The binder covers a patch of a PARP catalytic domain-containing protein from Otophysi where a helix lies alongside a strand, offering a nonpolar surface bordered by charged side chains. The binder is a helical miniprotein of 88 residues, and it meets this patch with its second and third helices. Every structure and outcome described here is a computational prediction, with no binding measured.

The target sequence is: FIMWAEDDLGPPGVPSLESRSEPAEGKVYRMYHGTSRSAAESIMAHGFSQSADGMLGRGVYLSRDLNKASRYPLNLPENQRVVLRVKVNVGRVKKIDRQGHPLQRSWHDHGYDTAWCPPECGMVPSGLEEDCVWDPNRIQVIDVKPKIQDPYVKI

The starting binder sequence is: GEEEVRRNTAAVASFRRQLAGTNSVRRLEALRAAVFNLMVRLPQLAKETKDPKEAATNREFVVTLFRILAAVMDKIRRVKEEQRRRAQ

Folding the sequences together gives this model.
């Protein structure tokens, strides 16, 4: 099995332990972004762009859960996916833990820099953690990983 | 400037030669890291320059380096698959 030595790659569909806790204000976290090779090329040349239409509203969608990020984009075969490992200064964090949360799409207007959707809260179909970061300048790419070898596929 | 462009052009050529010249996973991983390290410095320099031609040239290098990085990652995958197959 082959993976980043310092990364947490647990069983598929099981949230990582780190992703179960709310990110602490102002701290820097390792996060992951799964995307296509062409999108990763654009990100490296031009930086991240906000998505306008995600579940948590406008922002850049990331996860602290490597297994989750490794599955994206869902419409591509695994060998055409790229995972970007990033550092993120999360700033002020708002927990959004249910559909219809009053700040679900407006957390940034209320002074938050990152929205955090905890694992297993009923919002994300996979049950895996999601972060939405408003300002792309908070995000620094620190590695581009080859295809992730899943240690549990052979079982 | 022109000297920076020459250095980056030489680095790209060197990376391509290294990619072609090894099937060692350890050497390919080192190559991946070297390509990545150069690739991430160029956008920071582009933000600091006022010259649009220099910024565009740096972005073209980033695209070239990303494509080399992808080729290195593909070769690592192929070599590791071959090693696994031979171990059966």
């Amino acid at each position: 099995f082959i993976m980043w030595a310092e990364d947490d790659l647990g069983p598929p569909g099981v949230p990582s332990l780190e992703s179960r806790s709310e990110p602490a204000e102002g701290k820097v976290y390792r996060m992951y972004h799964g995307t296509s090779r062409s999108a990763a090329e654009s990100i490296m040349a031009h930086g991240f762009s906000q998505s306008a239409d995600g579940m948590l509203g406008r922002g850049v969608y990331l996860s602290r859960d490597l297994n989750k990020a490794s599955r994206y984009p869902l419409n591509l075969p695994e060998n055409q996916r790229v995972v970007l490992r990033v550092k993120v200064n999360v700033g002020r964090v708002k927990k959004i833990d249910r559909q219809g949360h009053p700040l679900q799409r407006s957390w940034h207007d209320h002074g938050y820099d990152t929205a955090w959707c905890p694992p297993e809260c009923g919002m994300v179909p996979s049950g895996l953690e999601e972060d939405c970061v408003w300002d792309p300048n908070r995000i620094q790419v620190i590695d581009v990983k080859p295809k992730i070898q899943d240690p549990y596929v052979k079982i | 400037g022109e000297e920076e462009v020459r250095r980056n052009t030489a680095a790209v050529a060197s990376f391509r030669r290294q990619l072609a010249g090894t099937n060692s996973v350890r050497r390919l991983e080192a190559l991946r890291a070297a390509v990545f390290n150069l690739m991430v410095r160029l956008p920071q320099l582009a933000k600091e320059t006022k010259d649009p031609k220099e910024a565009a040239t740096n972005r073209e290098f980033v695209v070239t380096l990303f494509r080399i990085l992808a080729a290195v990652m593909d070769k690592i995958r192929r070599v590791k698959e071959e090693q696994r197959r031979r171990a059966q």

In the starting model, binder residues M39, V62, V63 and F66 lie against the target helix around A40, E41, M44 and A45, while F36, L69 and M73 cover the strand from I142 to V144. Salt bridges join binder R32, R67 and D74 to target D143, E41 and R37, respectively. Each step makes substitutions in the current lead, initially this design, and is judged against it.

The first step, F36Y/M73D, lowers predicted affinity. In the lead, F36 on the binder's second helix rests against target I142, D143 and V144, and M73 on the third helix also meets V144. The variant cannot be placed reliably, so its contacts are unknown. Both substitutions bring polar groups to a largely nonpolar contact, which may be costly, but their effects cannot be separated.

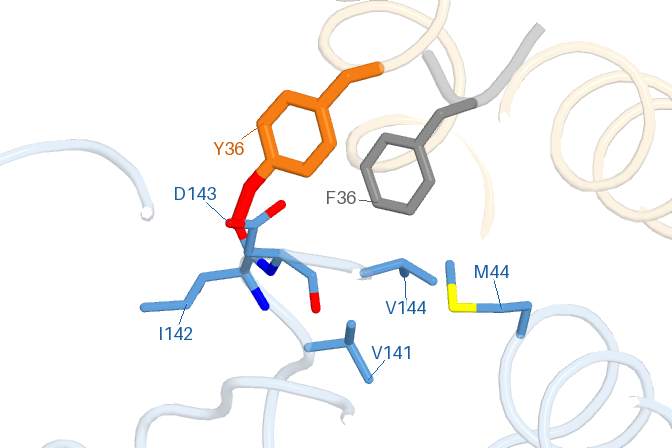
F36Y beside target M44 and V141 to V144, with the old side chain in gray, the new one in orange and target residues in blue. Only one of the repeated predictions is pictured each time, with dashes for its possible hydrogen bonds; the text follows the consensus of the predictions, so the two can differ.

With F66H/D74T, the design is expected to be a weaker binder. F66 sits centrally on the third helix, covering target A40, E41 and M44, and D74 pairs with target R37. Histidine is smaller and more polar than phenylalanine, and threonine has no charge to offer the arginine. Either could account for the loss, and the model settles on no clear binding mode.

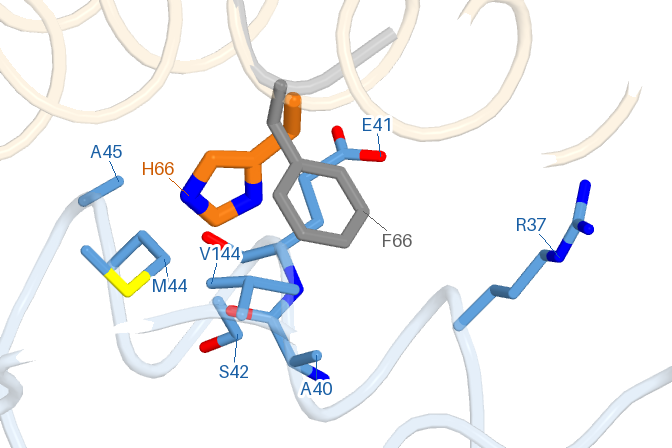
F66H near target A40, E41 and M44, with the variant overlaid on the earlier design's pose.

M73V/D74Y ranks far lower. Valine has less reach than methionine toward target V144, while tyrosine replaces the acidic partner of target R37 with a bulky neutral ring. Two neighbouring contacts are plausibly weakened at once, although the variant's placement is too uncertain to confirm this.

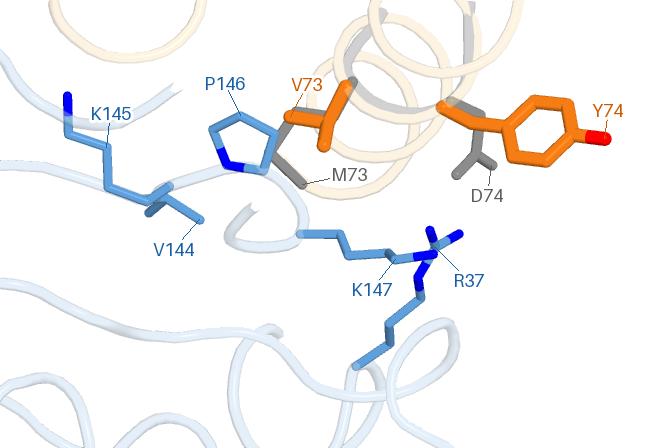
M73V/D74Y near target R37 and V144 to K147, superimposed on the earlier design's pose.

For V63A, predicted affinity is lower. The binder's valine leans against target E41, and alanine has two fewer carbons with which to do so. No dependable complex emerges, but because this substitution stands alone, it suggests that even a modest amount of side-chain bulk is useful here.

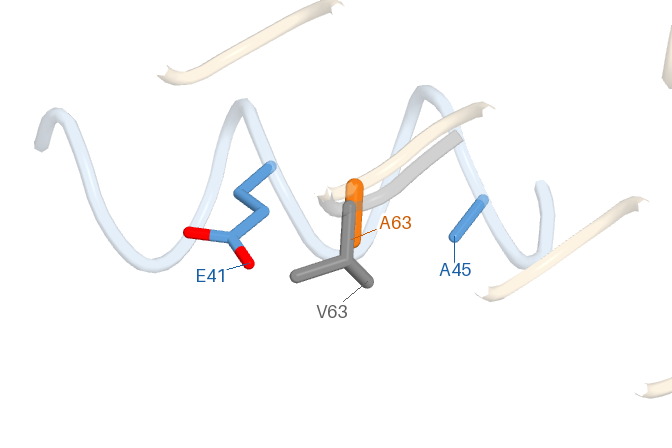
V63A beside target E41 and A45.

The pair R32K/F66H also ranks lower. R32, on the binder's second helix, forms a salt bridge with target D143 and a hydrogen bond to the backbone of V144. Lysine keeps the charge but lacks the broad guanidinium group that can serve both partners. Histidine again replaces the central phenylalanine, so neither substitution can be singled out, and the docking is unresolved.

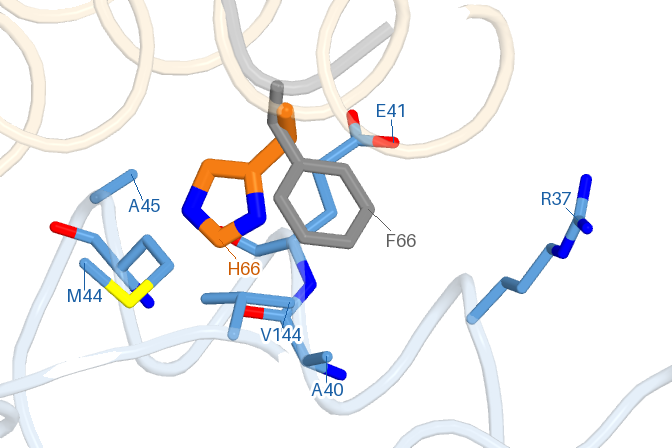
F66H near target A40, E41, M44 and V144, shown in the earlier design's pose.

F66Y alone is expected to give a much weaker binder. The only addition is a hydroxyl on the ring that covers target A40, E41 and M44, yet the model can no longer position the binder with confidence. A likely reading is that the site has no room for the hydroxyl, or no hydrogen-bond partner to compensate for burying it.

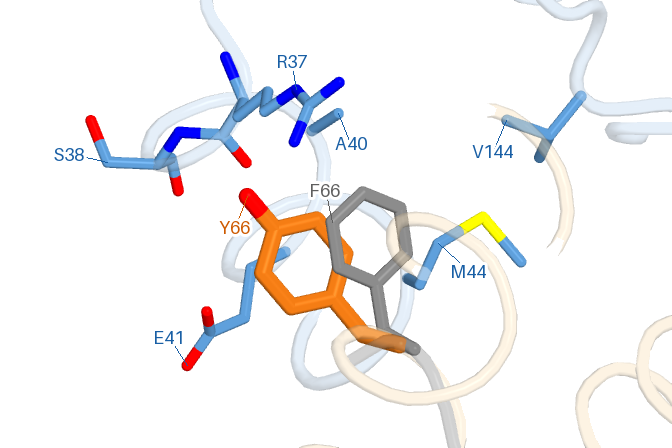
F66Y among target R37, A40, E41 and M44, with the variant mapped onto the earlier design's pose.

Predicted affinity is far lower with D74E. Glutamate retains the charge that pairs with target R37 but carries it one methylene further out. The salt bridge may therefore depend on the shorter reach of aspartate, though there is no trustworthy structure of the variant against which to check this.

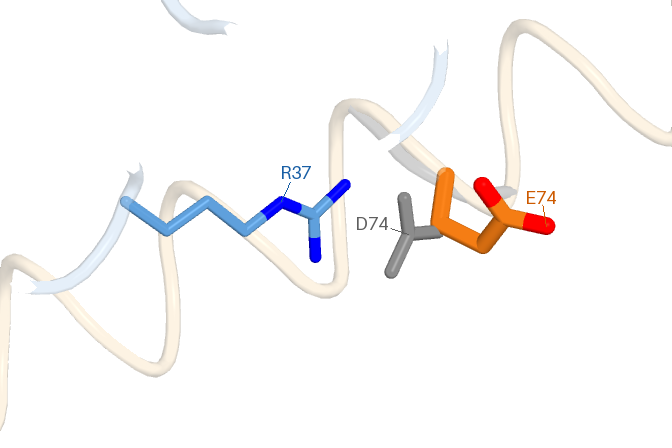
D74E and target R37, overlaid on the earlier design's pose.

F66L ranks far lower as well, with no well-defined complex. Leucine is hydrophobic, but it is branched and smaller than the flat ring that spans target A40, E41 and M44. Taken with the tyrosine result, and consistent with the histidine variants, this suggests that the site needs both the shape and the nonpolar character of phenylalanine.

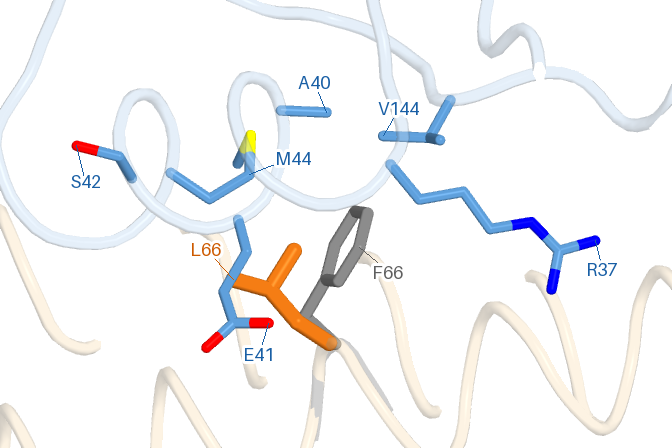
F66L near target A40, E41 and M44, placed in the earlier design's pose.

The next step, V40E/R84P, makes predicted affinity much lower. Both binder positions are marginal in the lead: V40 grazes target M44, and R84, late in the third helix, only brushes target Q149 and K154. Such light contacts do little to explain the loss, and the variant's orientation is uncertain. Glutamate may be unwelcome beside a nonpolar surface, or proline may disrupt its helix.

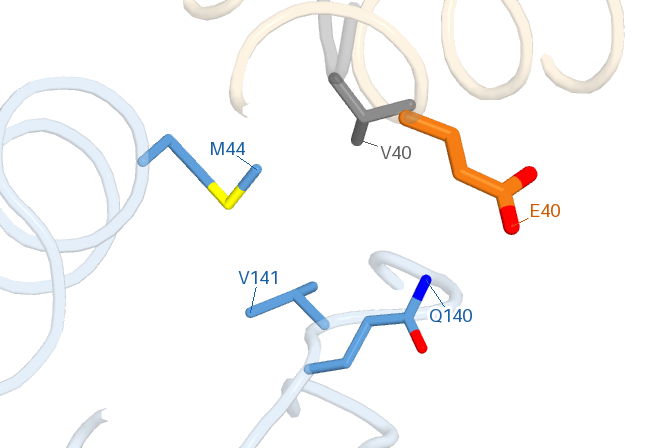
V40E near target M44, Q140 and V141, superimposed on the earlier design's pose.

V62F/F66Y is expected to bind much more weakly. Binder V62 fits against target M44 and A45, one helical turn from F66, so the pair enlarges two adjacent side chains and may crowd the target helix. The model offers no reliable arrangement. Since F66Y alone produces a large loss, the result says little about phenylalanine at position 62.

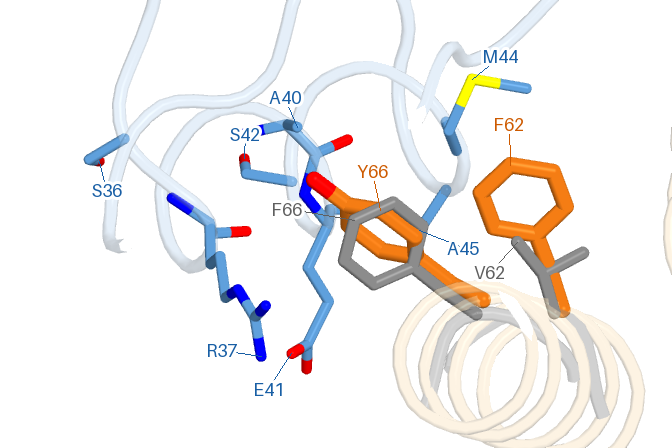
V62F/F66Y along the target helix from S36 to A45, shown in the earlier design's pose.

With A70I, predicted affinity is far higher. The alanine, on the binder's third helix between F66 and D74, scarcely reaches target R37, whereas isoleucine lies firmly against it. Arginine has a hydrocarbon stem as well as a charged tip, and the larger nonpolar side chain probably fills a gap beside that stem. It may also steady R37 for its salt bridge with D74. This variant becomes the current lead.

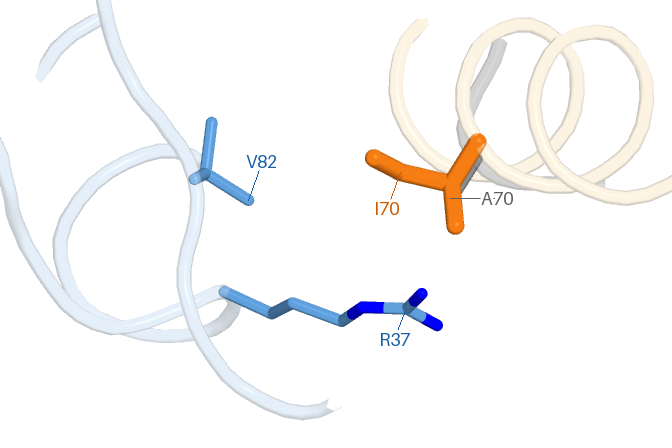
A70I beside target R37 and V82.

A33D/V63R ranks higher than this new lead. Binder position 33 has no persistent contact with the target as either alanine or aspartate. At position 63, the valine in the A70I design only skims target E41 and A45, while arginine lies along both, forms a salt bridge with E41 and hydrogen-bonds to H46. Elsewhere, binder R32 loses its salt bridge to D143 and its hydrogen bond to the V144 backbone. The contacts point to R63 as the source of the gain, although this step alone cannot establish that. Both substitutions are carried forward with A70I.

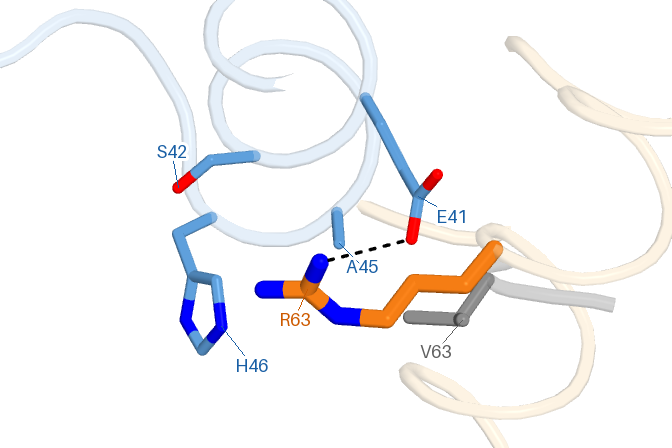
V63R beside target E41, S42, A45 and H46.

R63M is expected to yield a much weaker binder. Methionine still lies against target E41 and A45, but the salt bridge to E41 and the hydrogen bond to H46 disappear. A long side chain thus seems insufficient here without the charged, hydrogen-bonding end of arginine, and the lead keeps R63.

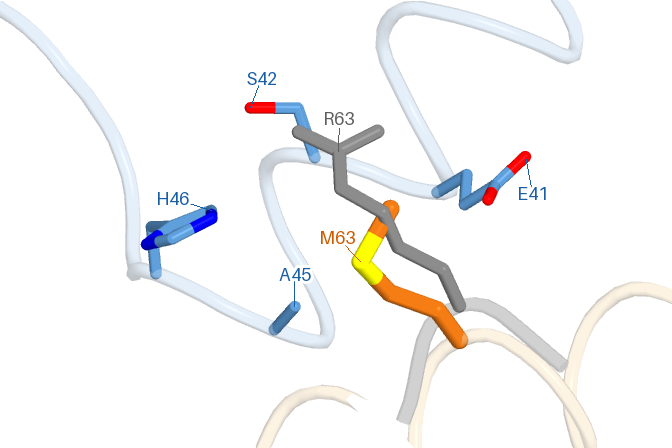
R63M beside target E41, S42, A45 and H46.

R77E leaves predicted affinity essentially unchanged. Binder R77, further along the third helix, sits close to the like charge of target R37, and glutamate instead forms a salt bridge with K147 in a target loop. The exchange looks favorable on paper, but charges at an exposed rim may be screened by water and contribute little. The substitution is not retained.

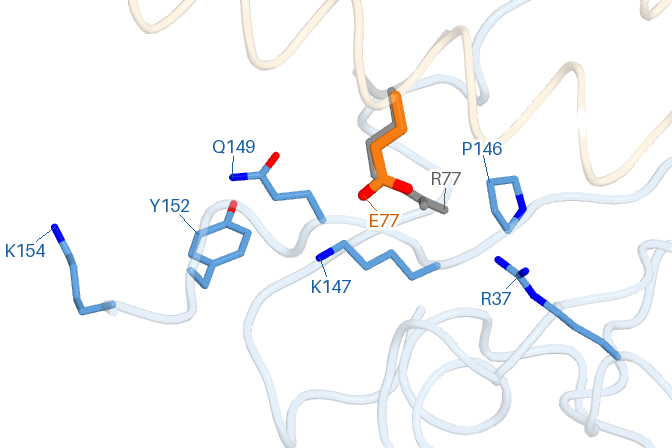
R77E near target R37, P146, K147 and Q149.

A20N ranks about level with the current lead. The position belongs to the binder's first helix, and neither side chain makes lasting contact with the target. The modelled pose shifts, for reasons the contacts do not reveal, and the lead stays as it is.

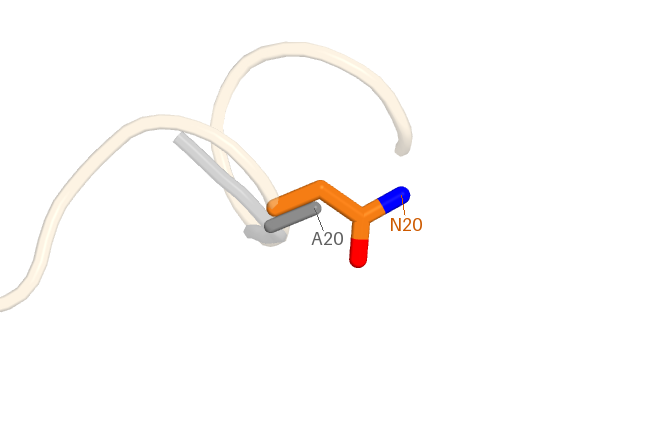
A20N, with no target residue close enough to be drawn.

Predicted affinity is much lower for M73R. The binder's methionine rests against target V144 and P146. Arginine keeps the P146 contact and gains a salt bridge to D143 and a hydrogen bond to the V144 backbone, but it gives up the nonpolar contact with V144 and approaches the positive charge of K145. Binder R67 also stops lying against target E41. The new polar bonds apparently fail to repay these costs. Together with the earlier aspartate and valine variants, neither tested alone, this suggests a preference for a long, uncharged side chain.

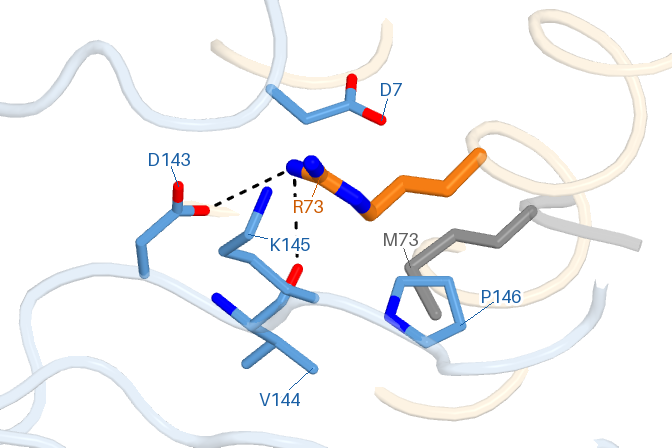
M73R near target D143, V144, K145 and P146.

The reversion R63V ranks lower. Valine touches target E41 but loses the salt bridge, the hydrogen bond to H46 and the contact with A45. Because D33 remains in place, this isolates a benefit from arginine at position 63. Both nonpolar replacements lack its polar bonds, although the contacts do not explain why methionine fares worse than valine.

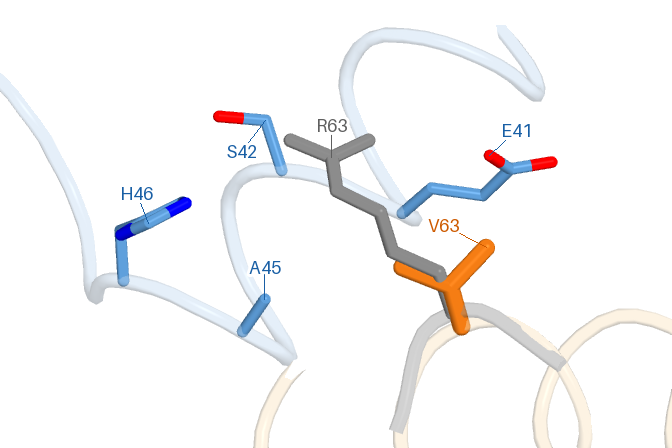
R63V beside target E41, S42, A45 and H46.

The best design overall is A33D/V63R/A70I, which has a confidently modelled interface and a predicted affinity far higher than that of the starting binder.

Its sequence is: GEEEVRRNTAAVASFRRQLAGTNSVRRLEALRDAVFNLMVRLPQLAKETKDPKEAATNREFVRTLFRILIAVMDKIRRVKEEQRRRAQ

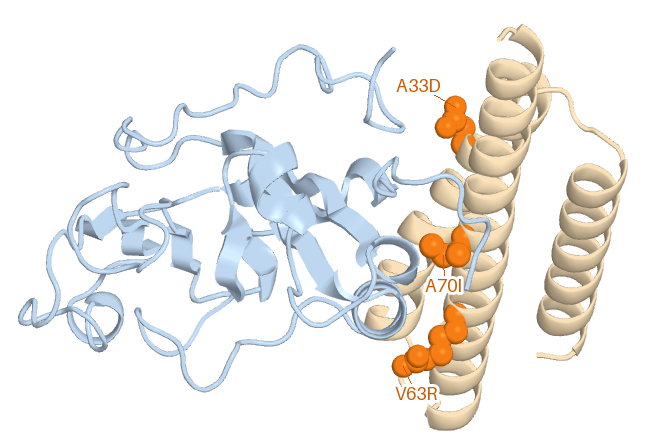
The whole final complex, with the target in pale blue, the binder in pale orange and the side chains that differ from the start as orange spheres.

Against this target, the predictions favor a closely fitted nonpolar core. Binder F66 covers target A40, E41, M44 and V144, flanked by M39 and V62 on the helix side, while F36, L69 and M73 cover the strand. Position 66 is best left as phenylalanine and position 73 as methionine. Position 70 benefits from a larger hydrophobic residue, isoleucine, against target R37.

Around that core, the predictions favor well-placed charges: arginine at binder position 63 to engage target E41 and H46, and the short aspartate at 74 to pair with R37. R67 also bridges to E41 and R59 lies against A45 and H46, though neither is varied here. The changes to avoid are a hydroxyl or a smaller side chain at 66, a charge at 73, a longer acid at 74 and a nonpolar residue at 63. An added salt bridge is not in itself a predicted gain, since it makes no difference at the rim and accompanies a large loss where it displaces nonpolar contact with V144.